Q: What is most distinctive about this site?

A: A tryptophan on the target, directly after a cysteine in a helix, with aromatic, charged and small residues around it. The target is a transglutaminase-like domain-containing protein from Alphaproteobacteria, and the binder is a 63-residue minibinder.

Target sequence: MIGMSPALAVEMSGPVAYLYSSVSINPPSAREMTVCYGFGCRRRATLDFSAADRRTLTQTLAAGKASPAAERMAIQKAVIWFDRRVGPMIGTDKRVANADIRAGSAATNFDCWDTTRNAASLLLVLREWGLLKHHTIGDPKYRGNFLAGQLPHNTAVLVDKSTGVEWVVDMWPKKYAEAPDVMPVARWLKEN

Starting binder sequence: NEEKEKIRIGFDFLLETVRWPHFRAKRELKRSGSKKARREFEKADAILKVFLALKKELNKALA

Predicted structure:
């Protein structure tokens, strides 16, 4: 096959790939990612990573390389950077926590799938650049049985390579430029 | 109108919340082939089919 005109998608599991195929968007590559917003990825923008973006994220993750816990903190800072990088450009700089469907597809209104897709995409790019020393990307986690009246919610996941412990990277309950929730999946599942 | 669009958005969110368990159940059935996995898939598949039928009716009602 010839014609690598669109950027090649990074490697990912079937469940992670489903984040993109379920809404018919391109998965991330080393050069770009789709930013989902406005509930159900109804609004979409492309973040093309500049050399300056890559330098900033490299420095952010390098500061966290000493331990798995330090890396998780660096990932929180990378997510904050992501919000600040895209927010003013696409109008998501007033993103609200715990989105209310009554606000419809407003640019500031993210469902948990929007935040999961965005977090997973950023993590995949960081891994593609070799910036994740202690973790890899796990399959998205879901909690809440809608038919039992429990609030549905999902999140992106890291796997600590040394222990196999899974950690959420959950942007949805936080507002613009706040650190995402990072906690063990086992604890996150109990908070439903 | 704006209210109709909010209804569509809300239903699509609910549809997504049933699509994900369906996807996972299908994947587990392919992996294990177990009777339990088949029962779980059949339940998730039935639920998805109901929501897809409801979406068709909703689209007609909101047209």

Q: How does the starting binder meet that tryptophan, W113?

A: Mostly through its first helix. Binder W20 lies against target W113, P15, Y18, P140 and Y142, while binder F13 reaches F39, D111, C112, W113 and P152. Binder E16 touches W113 and forms a salt bridge with target R117; binder D12 forms one with target R42. Binder I9 sits over F39, R42, G104 and S105. Further out, L14 and F51, the latter on the second helix, meet target F146.

Q: How are the variants compared?

A: Every structure here is computed, not measured, and each gain or loss is a prediction model's judgement of the interface. Each variant is set against the parent, the best design so far.

### R8Y/F51Y

Q: What if R8 on helix 1 and F51 on helix 2 of the starting design both become tyrosine?

A: The modelled interface deteriorates, so the parent stays as it was. Y8 keeps only the slight contact with target R42 that R8 had. F51 rested on target F146, whereas Y51 just grazes L147. The lost aromatic contact may explain the decline, though the two changes are not separated.

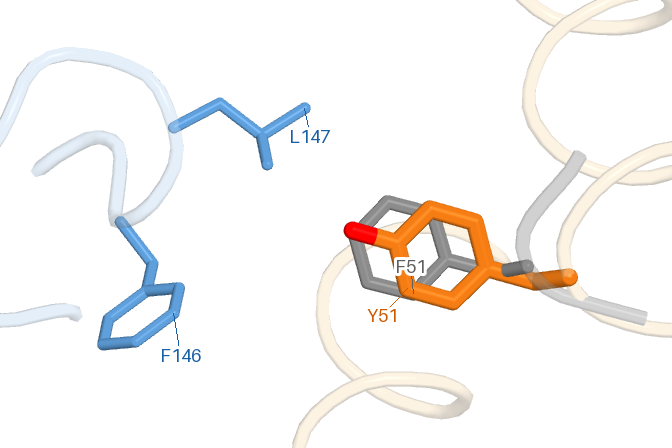
Close-up of F51Y near target F146 and L147, with the old side chain in gray, the new one in orange and the target's residues in blue. In every panel, a dashed line is a polar contact in that particular model; some don't hold up in repeat predictions, and the text doesn't count them.

### R19K/R24M

Q: What if two helix 1 arginines change, R19 to lysine and R24 to methionine?

A: The modelled interface improves, and both changes carry forward into a new parent. K19 touches target Y18 as lightly as R19 did. R24 had no steady contact, but M24 now lies against target P15, and the unchanged binder F23 also reaches G14. An apolar side chain plausibly suits the proline better than a charged one, but the pair was only tried together.

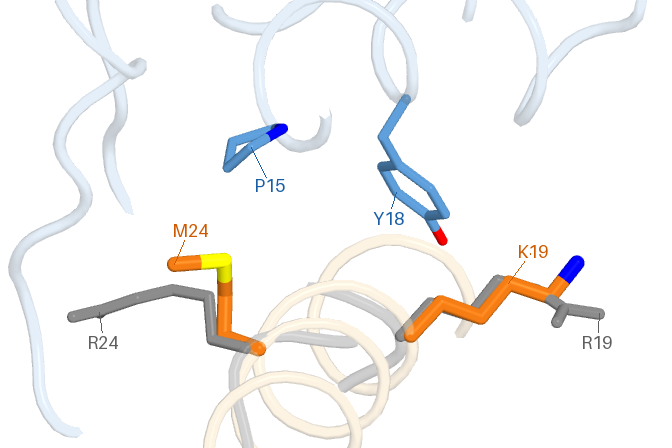
Close-up of R24M and R19K with target P15 and Y18.

### E5D/K19E

Q: What if E5, near the start of helix 1, is shortened to aspartate while K19 turns from positive to negative?

A: The predicted effect is close to nil, and the parent is kept. D5 loses a faint contact with target R42, and E19 still only brushes Y18. Elsewhere, binder K6 loses its hydrogen bond to the backbone of R102, and I9 loses G104 and S105. The contacts don't explain why the prediction holds steady despite these losses.

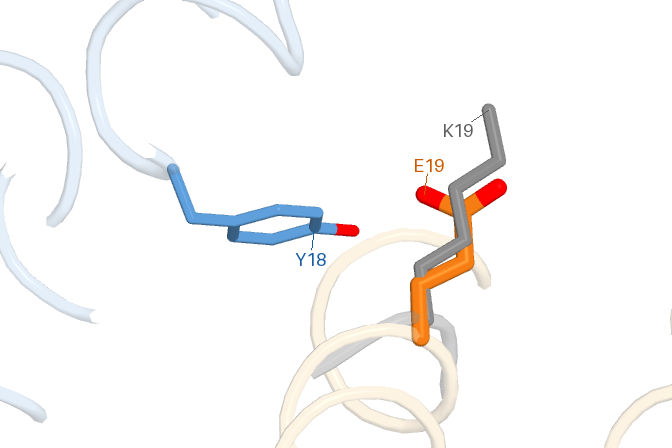
Close-up of K19E beside target Y18.

### I9V/L14M

Q: What if two apolar helix 1 residues are swapped for other apolar ones, I9 for valine and L14 for methionine?

A: The modelled interface neither improves nor deteriorates noticeably, so neither change is adopted. V9 keeps target F39, R42 and G104 but gives up S105; M14 stays on F146. Binder T17 gains F146 and F51 gains L147. The likely reason is that both positions remain apolar and keep most of their contacts.

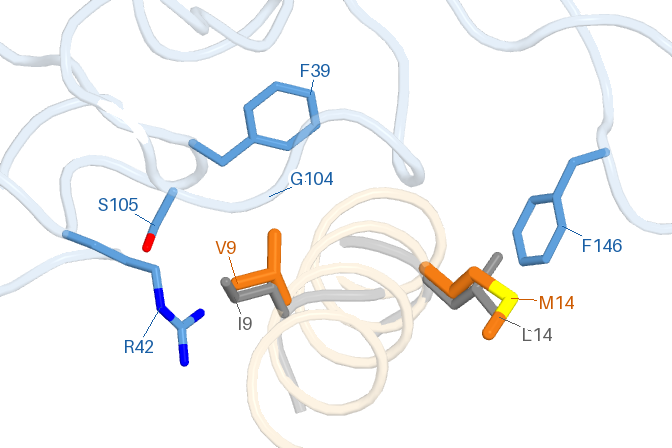
Close-up of I9V and L14M with target F39, R42, G104, S105 and F146.

### E5D/K6F

Q: What if E5D is paired with a phenylalanine in place of K6, the next residue along?

A: The predicted effect is again about neutral, and the parent stands. K6 made a hydrogen bond to the backbone of target R102 and lay along that residue; F6 swaps the bond for contact with I101 and R102. D5 loses its faint touch on R42. Perhaps the new apolar contact offsets the lost hydrogen bond.

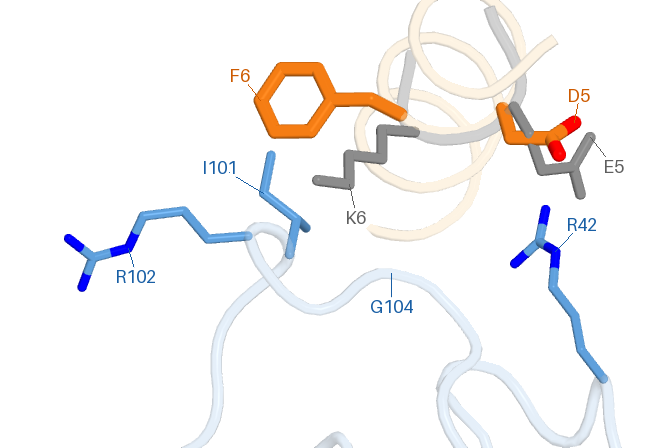
Close-up of K6F and E5D with target R42, I101, R102 and G104.

### I9L/F13L

Q: What if I9 and F13, one helical turn apart, both become leucine?

A: The modelled interface deteriorates sharply, and the parent is unchanged. L9 keeps all four of I9's contacts: F39, R42, G104 and S105. L13 keeps F39 but loses D111, C112 and W113, while binder T17 gains F146. The smaller, non-aromatic side chain at 13 is the likelier cause, although the changes came together.

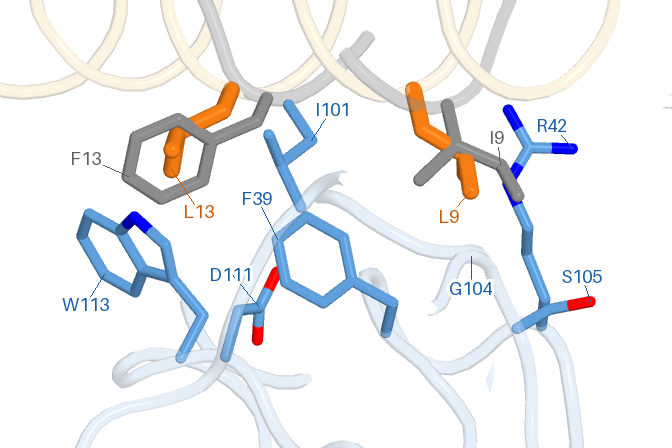
Close-up of I9L and F13L with target F39, R42, I101, G104, S105, D111 and W113.

### I9L/F23Y

Q: What if I9L is instead paired with a tyrosine at 23, further along helix 1?

A: The predicted effect is negative, and the parent is retained. Y23 stays on target P15 and Y18 and adds a hydrogen bond to the backbone of G14. L9 loses S105 this time, while binder K6 gains G104. These contacts don't clearly explain the drop, and neither change can be blamed alone.

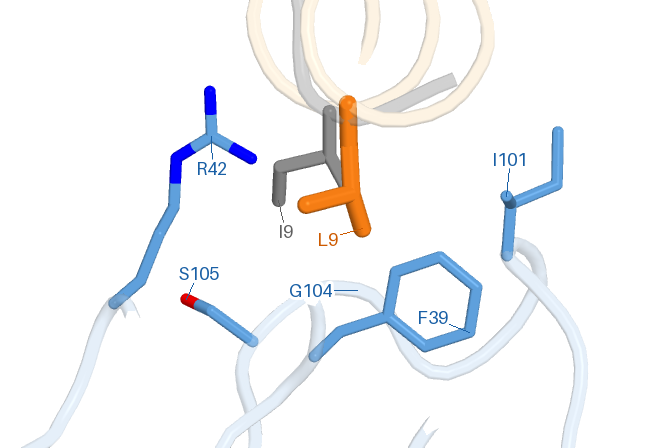
Close-up of I9L with target F39, R42, I101, G104 and S105.

### I9E/F13G

Q: What if I9 becomes a charged glutamate and F13 is cut back to glycine?

A: The modelled interface deteriorates heavily, and neither change is kept. E9 holds R42 and hydrogen-bonds to S105, both side chain and backbone, but loses F39 and G104. G13 retains only traces of contact with F39, D111 and W113. Binder K6 also loses its hydrogen bond to R102, and L14 loses F146. Meanwhile, T17's backbone hydrogen-bonds to Y142, and P21 meets the same residue. Glycine has no side chain to fill the space F13 occupied, a plausible part of the loss.

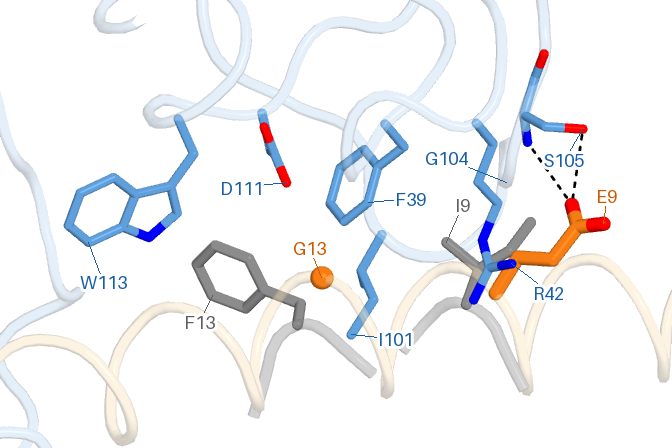
Close-up of I9E and F13G with target F39, R42, I101, G104, S105, D111 and W113.

### F13I/E16R

Q: What if F13 becomes isoleucine and E16, one turn along, reverses its charge as arginine?

A: The predicted effect is strongly negative, leaving the parent in place. I13 only grazes F39, I101 and D111, losing C112 and W113. E16 bridged to target R117 despite having D111, a like charge, nearby; R16 bridges to D111 instead and still touches W113. Binder I9 trades G104 and S105 for I101, and K6 loses its hydrogen bond to R102. One new salt bridge apparently doesn't make up for the lost aromatic contact.

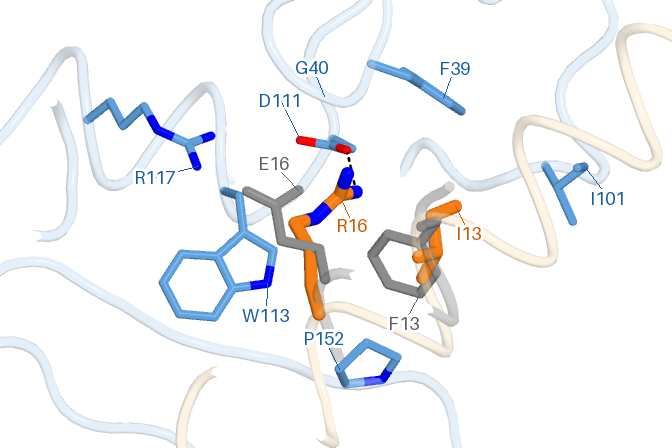
Close-up of F13I and E16R with target F39, G40, I101, D111, W113, R117 and P152.

### E16D/F23M

Q: What if E16 is shortened to aspartate and F23 becomes methionine?

A: The modelled interface is about as good as before, so the parent stays. D16 keeps W113 and its closeness to D111 but loses the salt bridge with R117. M23 keeps P15 and Y18 and gives up G14. Both replacements preserve the basic character of the originals, acidic at 16 and apolar at 23, which may be why little changes.

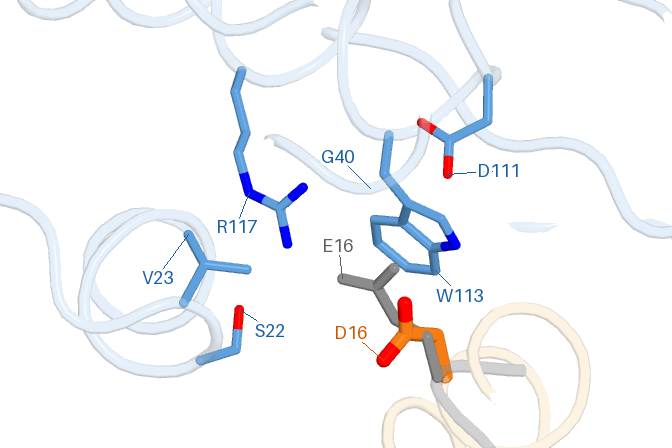
Close-up of E16D with target S22, V23, G40, D111, W113 and R117.

### K19R/F23K

Q: What if K19 returns to arginine while F23 becomes a charged lysine?

A: The modelled interface deteriorates by a large margin, and the parent is untouched. R19 brushes Y18 just as K19 did. K23 keeps Y18 but loses G14 and P15, while T17's backbone gains a hydrogen bond to Y142. Since the contact at 19 is unchanged, the charge placed among apolar neighbours at 23 is the likelier problem.

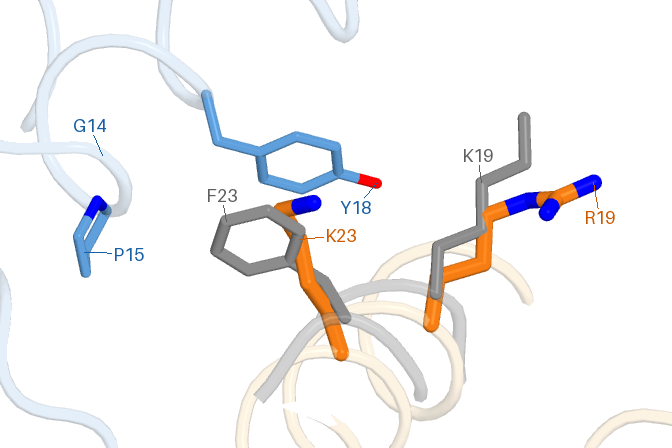
Close-up of F23K and K19R with target G14, P15 and Y18.

### E16L/F23Q

Q: What if E16 loses its charge as leucine and F23 becomes a polar glutamine?

A: The predicted effect is negative, and both changes are dropped. L16 still touches W113 but cannot bridge to R117. Q23 keeps Y18 and loses G14 and P15. Binder W20 gains target L19, and R27 gains G14. Lost charge pairing and lost apolar contact may both contribute; this pairing cannot separate them.

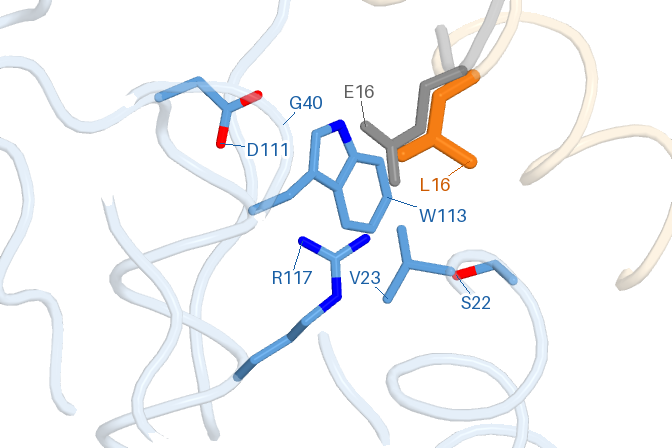
Close-up of E16L with target S22, V23, G40, D111, W113 and R117.

### T17S/P21N

Q: What if T17 is trimmed to serine and P21, one turn further along helix 1, becomes asparagine?

A: The modelled interface improves, and both changes join the parent. S17 keeps T17's contacts with Y142 and P152. P21 had no steady contact, while N21 now lies against Y142. That added contact may help, as may removing a proline from the helix, but the pair is not separated.

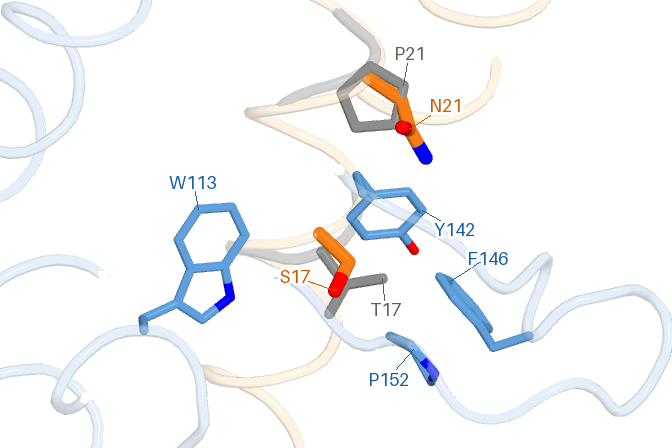
Close-up of T17S and P21N with target W113, Y142, F146 and P152.

### I9V/S17P

Q: What if I9V returns, now beside a proline at 17?

A: The predicted effect is strongly negative, and the parent remains. P17 still touches Y142 and P152, and V9 loses only S105. Yet binder F13 gives up C112 and W113 for I101, and E16 loses its salt bridge with R117, while E5 gains a hydrogen bond to S105. Proline lacks the backbone hydrogen that helices use, so a disturbed helix is a reasonable suspicion.

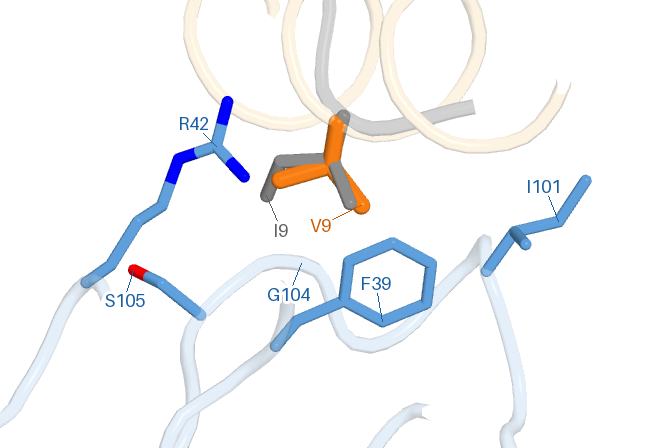
Close-up of I9V with target F39, R42, I101, G104 and S105.

### D12E/L14F

Q: What if D12 is lengthened to glutamate and L14 becomes phenylalanine?

A: The predicted effect is roughly neutral, so neither change is adopted. E12 only skims R42, losing D12's salt bridge. F14 stays on F146 and adds P152. The extra apolar contact may balance the weakened charge pairing.

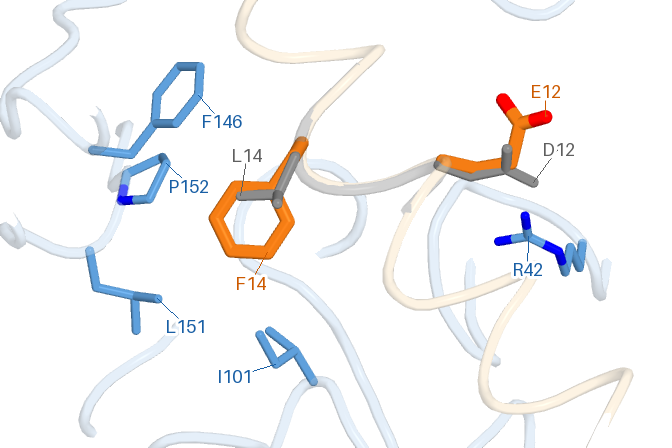
Close-up of L14F and D12E with target R42, I101, F146, L151 and P152.

### The final design

Q: Which design ends up best?

A: The parent carrying R19K/R24M and T17S/P21N. Its modelled interface is far better than the starting one, and the predicted pose is confident.

Final binder sequence: NEEKEKIRIGFDFLLESVKWNHFMAKRELKRSGSKKARREFEKADAILKVFLALKKELNKALA

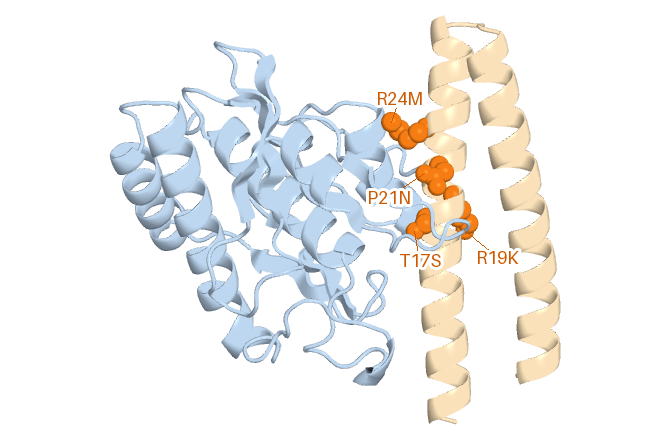
The whole final complex, with the target in pale blue, the binder in pale orange and the side chains that differ from the start as orange spheres.

### What this target wants

Q: What do the predictions favor in a binder for this site?

A: They favor a helix with an aromatic residue at 13, facing target D111, C112 and W113: leucine, glycine and isoleucine there all came with large losses, though never alone. At 23, near P15 and Y18, apolar phenylalanine or methionine looks suitable, while lysine, glutamine and tyrosine came with losses in joint variants. W20 spans W113, P15, Y18, P140 and Y142, but was never varied.

Q: Where does charge belong?

A: An acid at 16 appears to suit the space near R117; aspartate was tolerated even without the salt bridge, while leucine and arginine came with declines. Position 12 accepts either acid opposite R42.

Q: What else is worth keeping, and what is best avoided?

A: Apolar side chains suit 14, beside F146, and probably 24, beside P15. Position 9 seems to accept isoleucine or valine, with leucine less certain. F51 looks preferable to tyrosine, and serine at 17 with asparagine at 21 is favored as a pair. The predictions advise against shrinking the residue at 13, placing a positive charge at 23 or putting a proline at 17, with some doubt because every change was tried alongside another.